# Side-chain swaps in a minibinder against a bacterial oxidoreductase domain protein

A surface that mixes aromatic rings with arginine and lysine poses a double problem: a binder must cover nonpolar groups while accommodating charges that are costly to remove from water. Here that surface belongs to a bacterial NADP-dependent oxidoreductase domain-containing protein, and its partner is an 80-residue minibinder. All structures and binding outcomes below are computed, and none is measured.

Target sequence: MDDWLHRAPAAFHQKRLFRLGLAANYGIDEDGVRAAMDRGVNLFFWTLRAGGLRSPLREALQQRRDRVAVVGVAQVGWFGWGVRRGAEKLLRELGTDHLDVYLLGWLGAGSAWTSATEREMLHLRESGKVRAIGVSIHDRPRAGGLAASSPLDLLMIRYNAAHPGAERDIFPHVRDRKPSVLAYTATAWRRLLKKPKGWDGPAMTAGDCYRFQLSNPNVDLALTGPKSRAEVEANLDALAKGPLTPEEEASMREFGRAVHG

Starting binder: MKEFIQPLLAYLKKNEPALYEPFKAYVNGEITAEELVAQLQEMLEEVGDSDPDEYEDIEQFIQLVEELASFEEEEAAEAQ

The predicted pose of the binder on its target:
């Protein structure tokens, strides 16, 4: 059980991570964040809506930096100066001298991979202000191209039972676990938690959705955005079931197709 | 600021026309960042549960606008 829930991805320089990371932008309070940390969660996704994550994360970064990882996002990722200023702002906000991963957010409308933004990302990595660079990207064929032939250390991508297209478009281009893969949208924005018309069996649980993502060997890490302590604890409890069995995987893929329509 | 955002405007015009018009109005000074965010929030309500990919895309664009506005405020304060 412990081995399937931990990984040391290349993008994190062999730091041992609990594979389900925490984002606090959907309402979890400080008590819930600390409960997740007590359960071994040590990967945190930092957003402008940090909620209850701010104080516990700043504390953990001061006390145990080598055992905690933080992922930050360049929100103004169309311009090199925005990439640089964004990183500097995040370091000040978190009270730390480096980020584990720095992402260009939403490659497209949110950011651009240009010579200027690439230069600043690479400079930040060379300087040690960020230890790894990546992108969040929705366009799967483009993500596959970036996996095959770019200096990126990590891709953050959408992947779930209703939308498994990364298996065709992205994962074949990831060689020897490089770039590292962070999956999100596990529940397909809660659509997988509801039965589609005509479905006779149960819907997936949130825990099933995380198990689906993490059972794929090409996925290094996943994110959960719980609303409460109870939700994060339920998600963590569900992971004790282990990887999906072949029967569970087949059933969840059938359900995912029915949800997708 | 205008010169720095023209490539983004061109991208939105071509690829995200629903975001283009309100963002252009903001860039031209016709609306404030707060008014732009309010318009984007209205778009989120219209999309609702019907297109969750688009919902998330608009949410991410709001975060871009908020951060861009905060950098502009810093520059204005530094110029004082």
């Amino acid at each position: 059980m412990d081995d399937w829930l931990h990984r040391a991805p290349a993008a994190f320089h062999q730091k041992r991570l609990f594979r389900l990371g925490l984002a606090a932008n959907y309402g979890i309070d400080e008590d819930g964040v600390r409960a997740a940390m007590d359960r071994g969660v040590n990967l945190f996704f930092w957003t402008l809506r940090a909620g209850g994550l701010r104080s516990p994360l700043r504390e953990a970064l001061q006390q145990r930096r080598d055992r905690v990882a933080v992922v930050g996002v360049a929100q103004v990722g169309w311009f090199g100066w925005g990439v640089r200023r964004g990183a500097e702002k995040l370091l000040r906000e978190l009270g730390t001298d480096h980020l584990d991963v720095y992402l260009l957010g939403w490659l497209g409308a949110g950011s651009a991979w240009t010579s200027a933004t690439e230069r600043e990302m690479l400079h930040l990595r060379e300087s040690g202000k960020v230890r790894a660079i990546g992108v969040s990207i929705h366009d799967r064929p483009r993500a596959g191209g970036l996996a095959a032939s770019s200096p990126l250390d990590l891709l953050m991508i959408r992947y779930n039972a209703a939308h498994p297209g990364a298996e065709r478009d992205i994962f074949p281009h990831v060689r020897d676990r490089k770039p590292s893969v962070l999956a999100y949208t596990a529940t397909a924005w809660r659509r997988l938690l509801k039965k589609p018309k005509g479905w006779d069996g149960p819907a997936m649980t949130a825990g099933d959705c995380y198990r689906f993502q993490l059972s794929n060997p090409n996925v290094d890490l996943a994110l959960t955005g719980p609303k409460s302590r109870a939700e994060v604890e339920a998600n963590l409890d569900a992971l004790a079931k282990g990887p999906l069995t072949p029967e569970e995987e087949a059933s969840m893929r059938e359900f995912g197709r029915a949800v997708h329509g | 600021m205008k010169e720095f955002i023209q490539p983004l405007l061109a991208y939105l015009k071509k690829n995200e026309p629903a975001l283009y018009e309100p963002f252009k109005a903001y860039v031209n000074g016709e609306i404030t960042a707060e008014e732009l965010v309010a318009q984007l929030q209205e778009m989120l309500e219209e999309v609702g549960d019907s297109d969750p990919d688009e919902y998330e895309d608009i949410e991410q664009f709001i975060q871009l606008v908020e951060e861009l506005a905060s950098f502009e405020e810093e520059e204005a304060a530094e110029a004082q």

The starting binder meets the target through helices 1 and 4. Each step makes one or more swaps in the parent sequence, meaning the best binder so far.

## Step 1: D53W

Binder D53, in helix 4, forms a salt bridge with target R158 and rests against W189. Compared with the parent sequence, D53W is predicted to reduce affinity and is dropped. The variant cannot be placed reliably, but loss of the charge pair is a plausible cause.

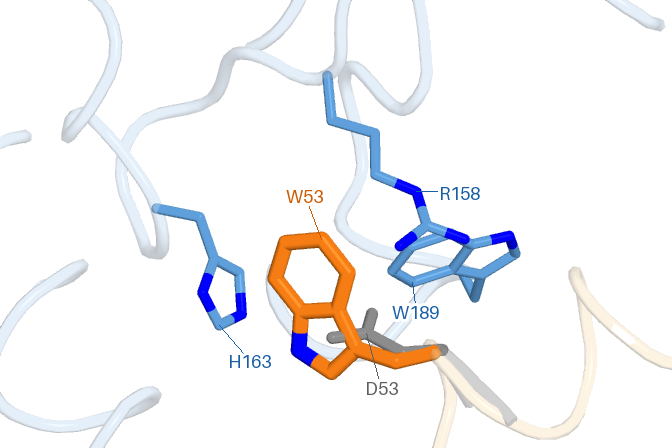
D53W near target R158, H163 and W189, with the old side chain gray, the new one orange and target residues blue. Dashes in these pictures mark polar contacts in a single prediction; the text goes by what most predictions agree on, which may be fewer bonds.

## Step 2: Y11R, E56R and E67A

Binder Y11 touches target W78, G108 and A109. E56 pairs with target R158 and hydrogen-bonds to Y184, while E67 pairs with target K89. For this variant, predicted binding strength shrinks sharply, and the parent stays. Its contacts are uncertain, though adding arginines and removing acids probably suits these basic neighbors poorly.

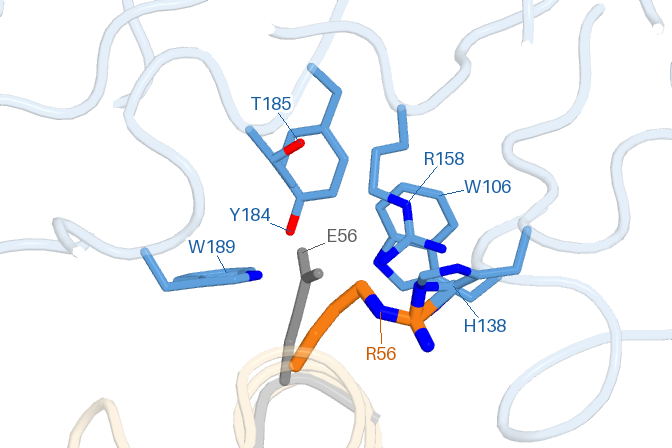
E56R among target W106, H138, R158, Y184 and W189.

## Step 3: E67I

Besides pairing with target K89, binder E67 lies against target Q75 and V76. Under E67I, computed affinity goes down steeply, so glutamate remains. No dependable pose emerges. A branched hydrocarbon may lack the reach and polarity that this position needs.

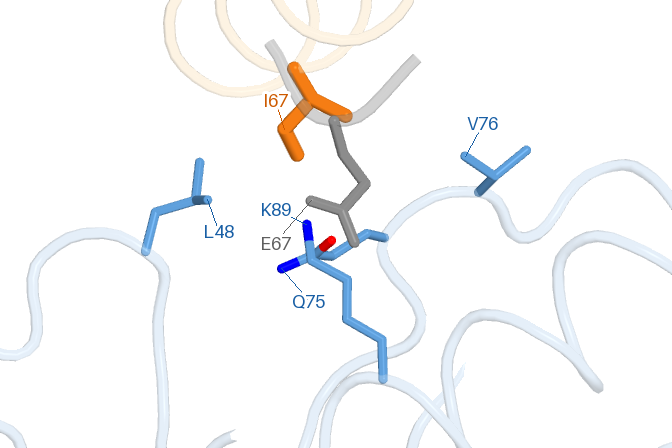
E67I beside target L48, Q75, V76 and K89.

## Step 4: L8K, E56R and E66H

Binder L8 touches target W78, while E56 and E66 form salt bridges with target R158 and R49, respectively. Modelled binding after these swaps is worse than that of the parent sequence, which is retained. The geometry is unresolved. Repulsion between binder R56 and target R158 is possible, but that swap is not isolated.

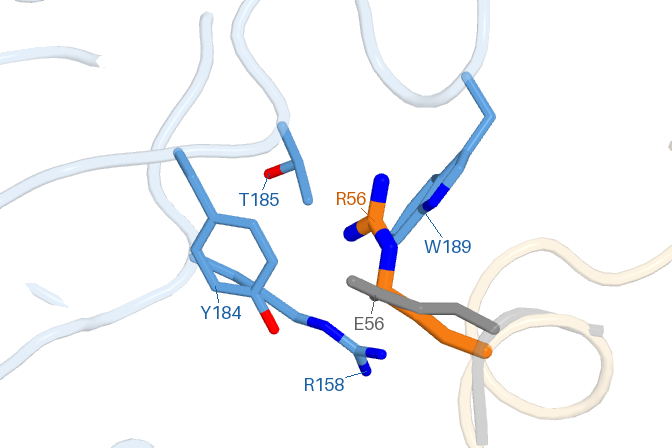
E56R laid onto the earlier design's pose, with target R158, Y184, T185 and W189.

## Step 5: Y11M, D53W and F71Y

Binder Y11 sits against target W78, D53 pairs with target R158, and F71 lies on target V76, W81 and R85. The combination is predicted to reduce affinity and is discarded. No trustworthy contacts are available, but D53W is unfavorable alone and could account for the decline.

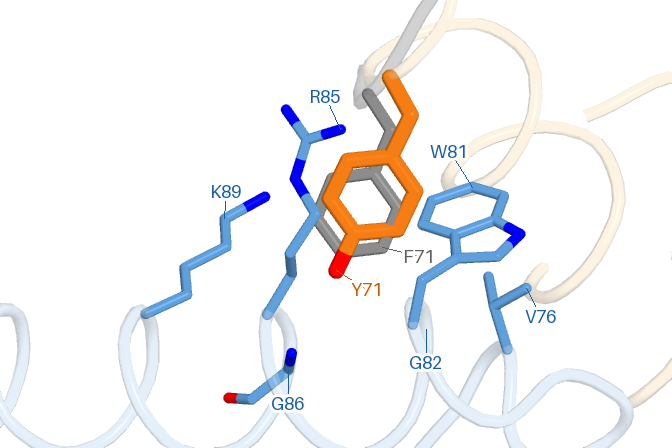
F71Y near target V76, W81, R85 and K89.

## Step 6: E56L, D57E and L68V

Binder E56 and D57 both pair with target R158, and D57 also hydrogen-bonds to target H138. Binder L68 touches target V76. Expected binding strength shrinks for this variant, which is set aside. Its placement is unclear; removing one carboxylate and extending the other may disturb the polar network.

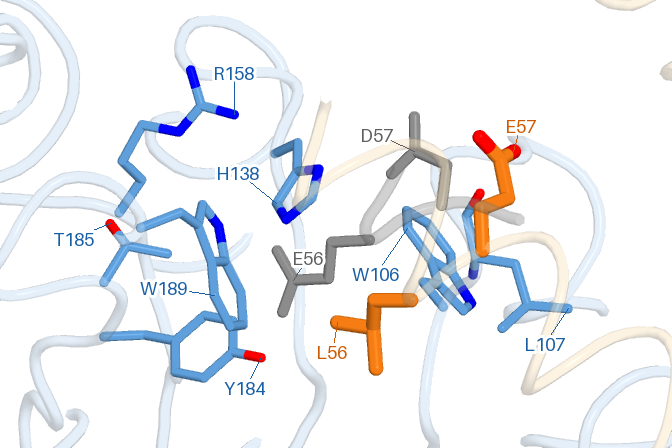
E56L and D57E with target W106, H138, R158, Y184 and W189.

## Step 7: Y11V, Q60M and F71Q

Binder Y11, Q60 and F71 each meet a target tryptophan: W78, W106 and W81, respectively. Under these swaps, predicted affinity goes down markedly, and the starting design remains the parent. Without a reliable structure, the loss of two aromatic rings is only a tentative explanation.

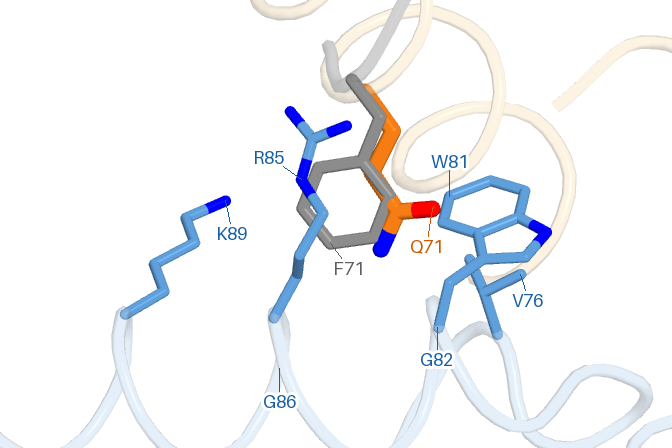
F71Q laid onto the earlier design's pose, with target V76, W81, R85 and K89.

## Step 8: F4Y

Binder F4, in helix 1, rests on target F79. Predicted binding after F4Y is far better than that of the parent sequence, and the swap is carried forward. Y4 keeps target F79 and also reaches W81. Binder L8 gains contact with target F79, while binder E75 loses its salt bridge to target R85. The added hydroxyl is the only chemical change, and it may favor a ring position that spans more of this aromatic patch.

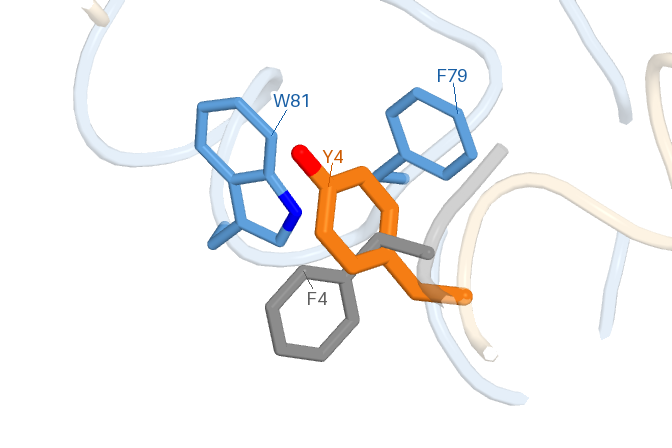
F4Y beside target F79 and W81.

## Step 9: I5L, P52D and F61D

Binder I5 grazes target F79, P52 rests on target W189, and F61 touches target A109. These swaps are predicted to reduce affinity greatly and are not kept. D52 adds a salt bridge to target R191, but L5 and D61 make no lasting contact, and binder Y4 and L8 leave target F79. Lost nonpolar packing probably outweighs the new charge pair.

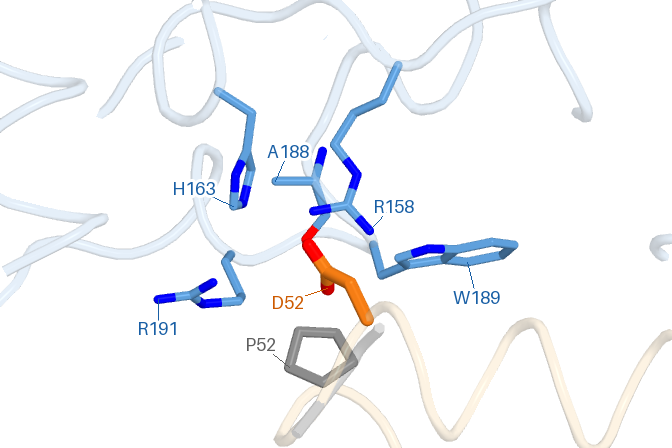
P52D near target R158, W189 and R191.

## Step 10: P7F, Q63L and F71W

Binder P7 and Q63 only brush target W78 and Q75, respectively, while F71 lies on target W81 and R85. For this variant, computed binding strength grows, and it becomes the parent sequence.

In a shifted pose, F7 rests on target W78, and L63 meets target T47 and R49. W71 spreads across target V76, W81, G82, R85 and K89, with a backbone hydrogen bond to R85. Binder Y4 gains target V76 and W78, while binder L8 and Y11 leave W78. Broader packing likely helps, although no single swap can take the credit.

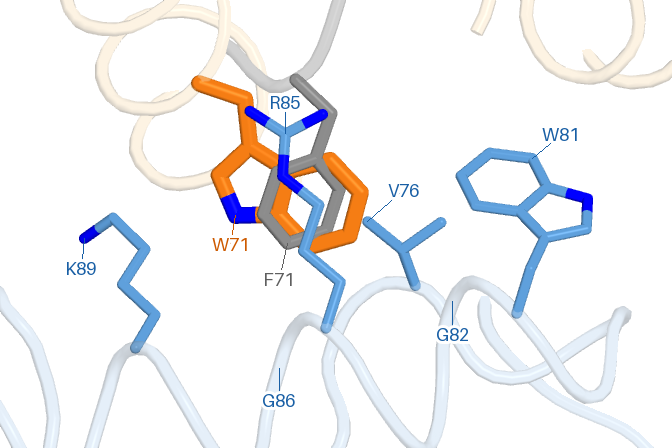
F71W among target V76, W81, G82, R85 and K89.

## Step 11: D57Y, Q60F and W71E

Binder D57 now hydrogen-bonds to target W106, which binder Q60 also touches, and W71 covers the target helix around R85. Under these swaps, modelled affinity goes down sharply, leaving the parent unchanged. Y57 meets target W106 and hydrogen-bonds to the A109 backbone, and F60 contacts target G105 and G110. E71 makes only a salt bridge to target R85, which may be a poor exchange for the indole's broad coverage.

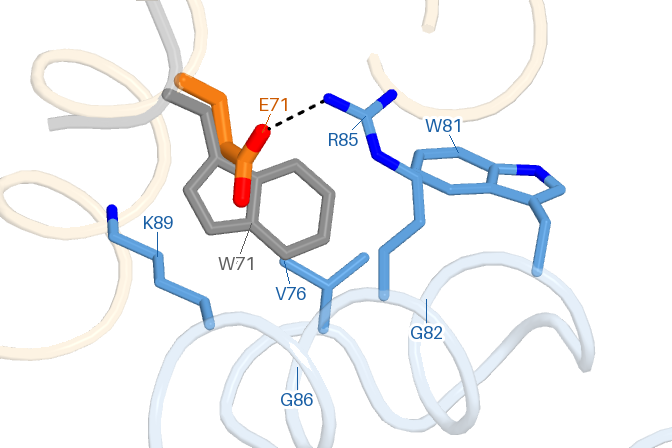
W71E with target V76, W81, R85 and K89.

## Step 12: Y11I, Q60W and E66M

Binder Y11 touches target G108 and hydrogen-bonds to the A109 backbone, Q60 rests on target W106, and E66 pairs with target R49. Predicted binding after the swaps is better than that of the parent sequence, and all three are adopted. I11 contacts target W78 and A109, W60 reaches target V73, G105, W106 and S136, and M66 lies along target L48 and R49. Binder Q41 also gains a hydrogen bond to target R49. Together, the new contacts appear to repay the polar ones given up.

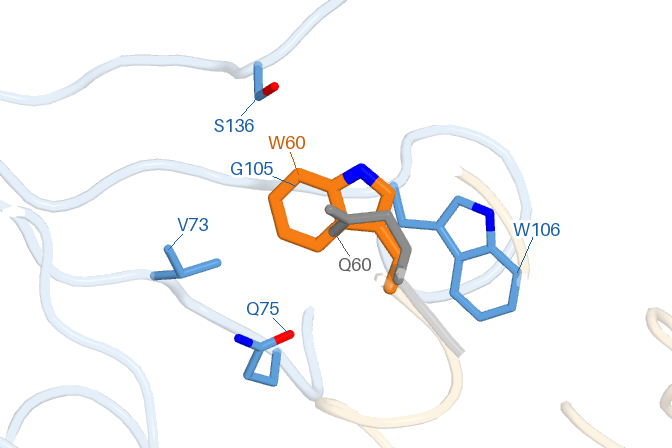
Q60W among target V73, Q75, G105, W106 and S136.

## Step 13: W60N

Binder W60 spans target V73, G105, W106 and S136. Compared with the parent sequence, W60N is predicted to roughly preserve affinity, and tryptophan stays. N60 touches only target W106, so the indole's extra contacts seem to add little. The preceding gain may therefore owe more to Y11I or E66M.

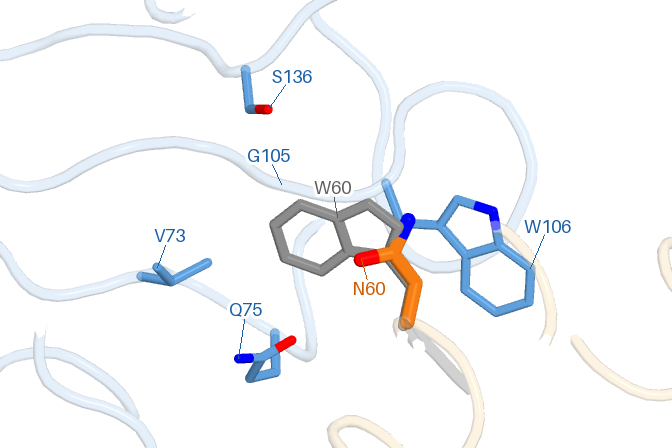
W60N with target V73, Q75, G105, W106 and S136.

## Step 14: D49L, L63F and E67D

Binder D49, in a loop, touches target R191 and pairs with K194. L63 meets target T47 and R49, and E67 rests on target Q75. Predicted binding strength shrinks for this variant, and it is dropped. L49 touches target W189 and R191, F63 adds target N25, and D67 keeps target Q75. The cost may lie in the lost salt bridges, from binder D49 to target K194 and from binder E74 to target R85.

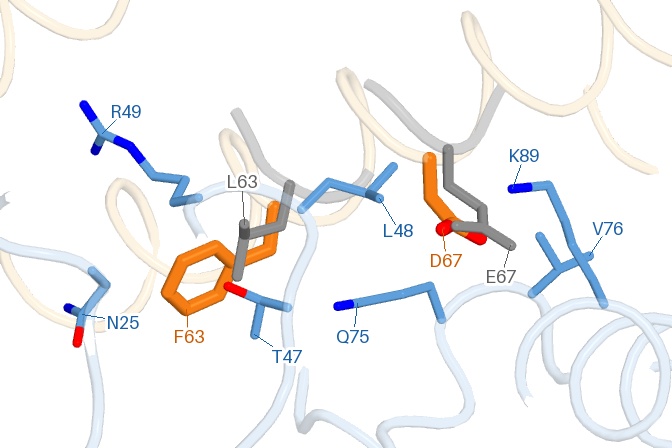
L63F and E67D near target N25, T47, R49, Q75 and K89.

## Step 15: Y55L, F61I and W71E

Binder Y55, F61 and W71 lie against target W189, W106 and W81, respectively. Under these swaps, expected affinity goes down greatly, so the parent stands. L55 keeps target W189, but I61 merely skims target L107. E71 pairs with both R85 and K89 of the target, which apparently cannot make up for the lost aromatic packing.

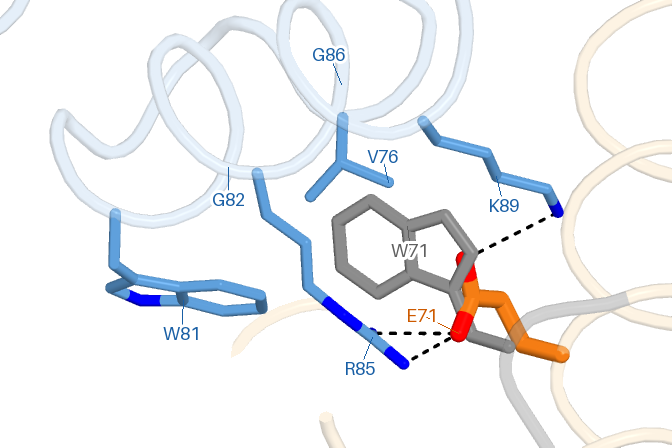
W71E beside target W81, G82, R85 and K89.

## Step 16: F7V, L12T and W71E

Binder F7 rests on target W78, L12 grazes target W106, and W71 covers the target helix from W81 to K89. Computed binding after these swaps is worse than that of the parent sequence, and none is kept. V7 moves to target F79, T12 has no stable partner, and E71 again pairs with target R85 and K89. Binder Y4 loses target V76 and W78, so poorer packing by both helices may contribute.

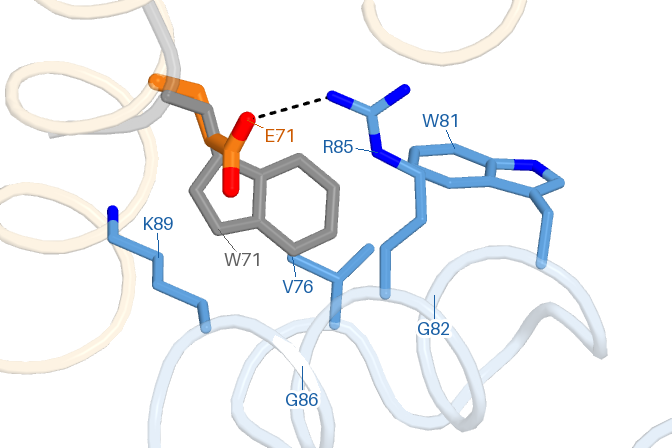
W71E near target V76, W81, R85 and K89.

## Step 17: Y55R, W60A and L64E

Binder Y55 touches target W189, W60 sits by target V73 and W106, and L64 contacts target Q75, V76 and W106. The swaps are predicted to reduce affinity severely and are rejected. R55 keeps target W189, A60 scarcely reaches the target, and E64 retains only target Q75. Binder L19 and D57 also lose their packing against target W106. Since position 60 tolerates asparagine, a charge at the largely nonpolar site of L64 is a reasonable suspect, though it is not tested alone.

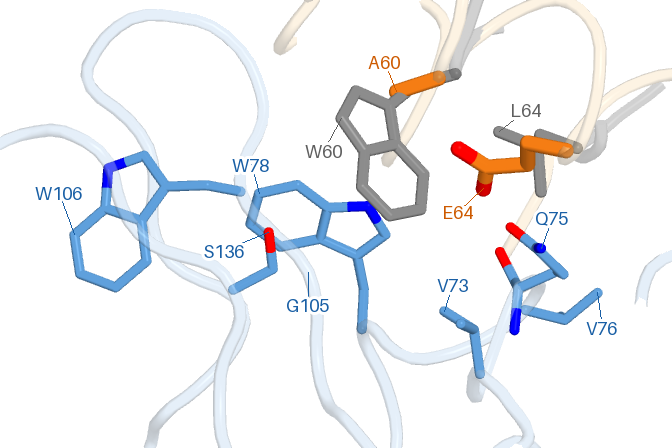
W60A and L64E with target V73, Q75, V76 and W106.

## The resulting design

The best design overall comes from step 12 and carries F4Y, P7F, Y11I, Q60W, Q63L, E66M and F71W. It is predicted to bind far better than the starting binder, and its interface is modelled with confidence.

Final binder: MKEYIQFLLAILKKNEPALYEPFKAYVNGEITAEELVAQLQEMLEEVGDSDPDEYEDIEWFILLVMELASWEEEEAAEAQ

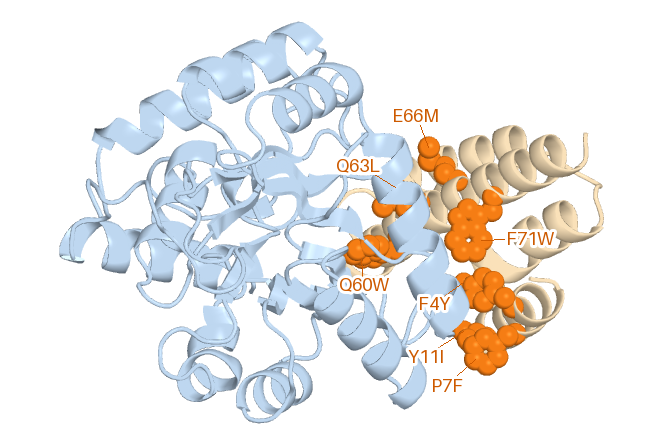
The whole final complex, with the target pale blue, the binder pale orange and side chains that differ from the start as orange spheres.

## What this target wants from a binder

The predictions favor aromatic and nonpolar cover for target V76, W78, F79 and W81. Tyrosine at binder position 4 has the clearest support, since its benefit appears in isolation. Binder F7, I11 and W71 complete this cover, while binder L63 and M66 lie along target R49, although each arrives in a group of swaps. Near target W106, the predictions favor keeping binder F61 and L64 hydrophobic, whereas position 60 accepts tryptophan or asparagine about equally.

The favored designs also keep selected acids: binder D53 and E56 facing target R158, binder D57 beside target W106, binder D49 near target K194, and binder E67 against target Q75. Single swaps support this at positions 53 and 67, where the hydrophobic replacements lower predicted affinity.

The predictions argue against arginine at binder position 56 and against acids at 61, 64 or 71, though these appear only alongside other swaps. Every variant with E71 forms a salt bridge there and still loses predicted affinity, which suggests that a nearby positive charge is not reason enough to give up a well-packed ring.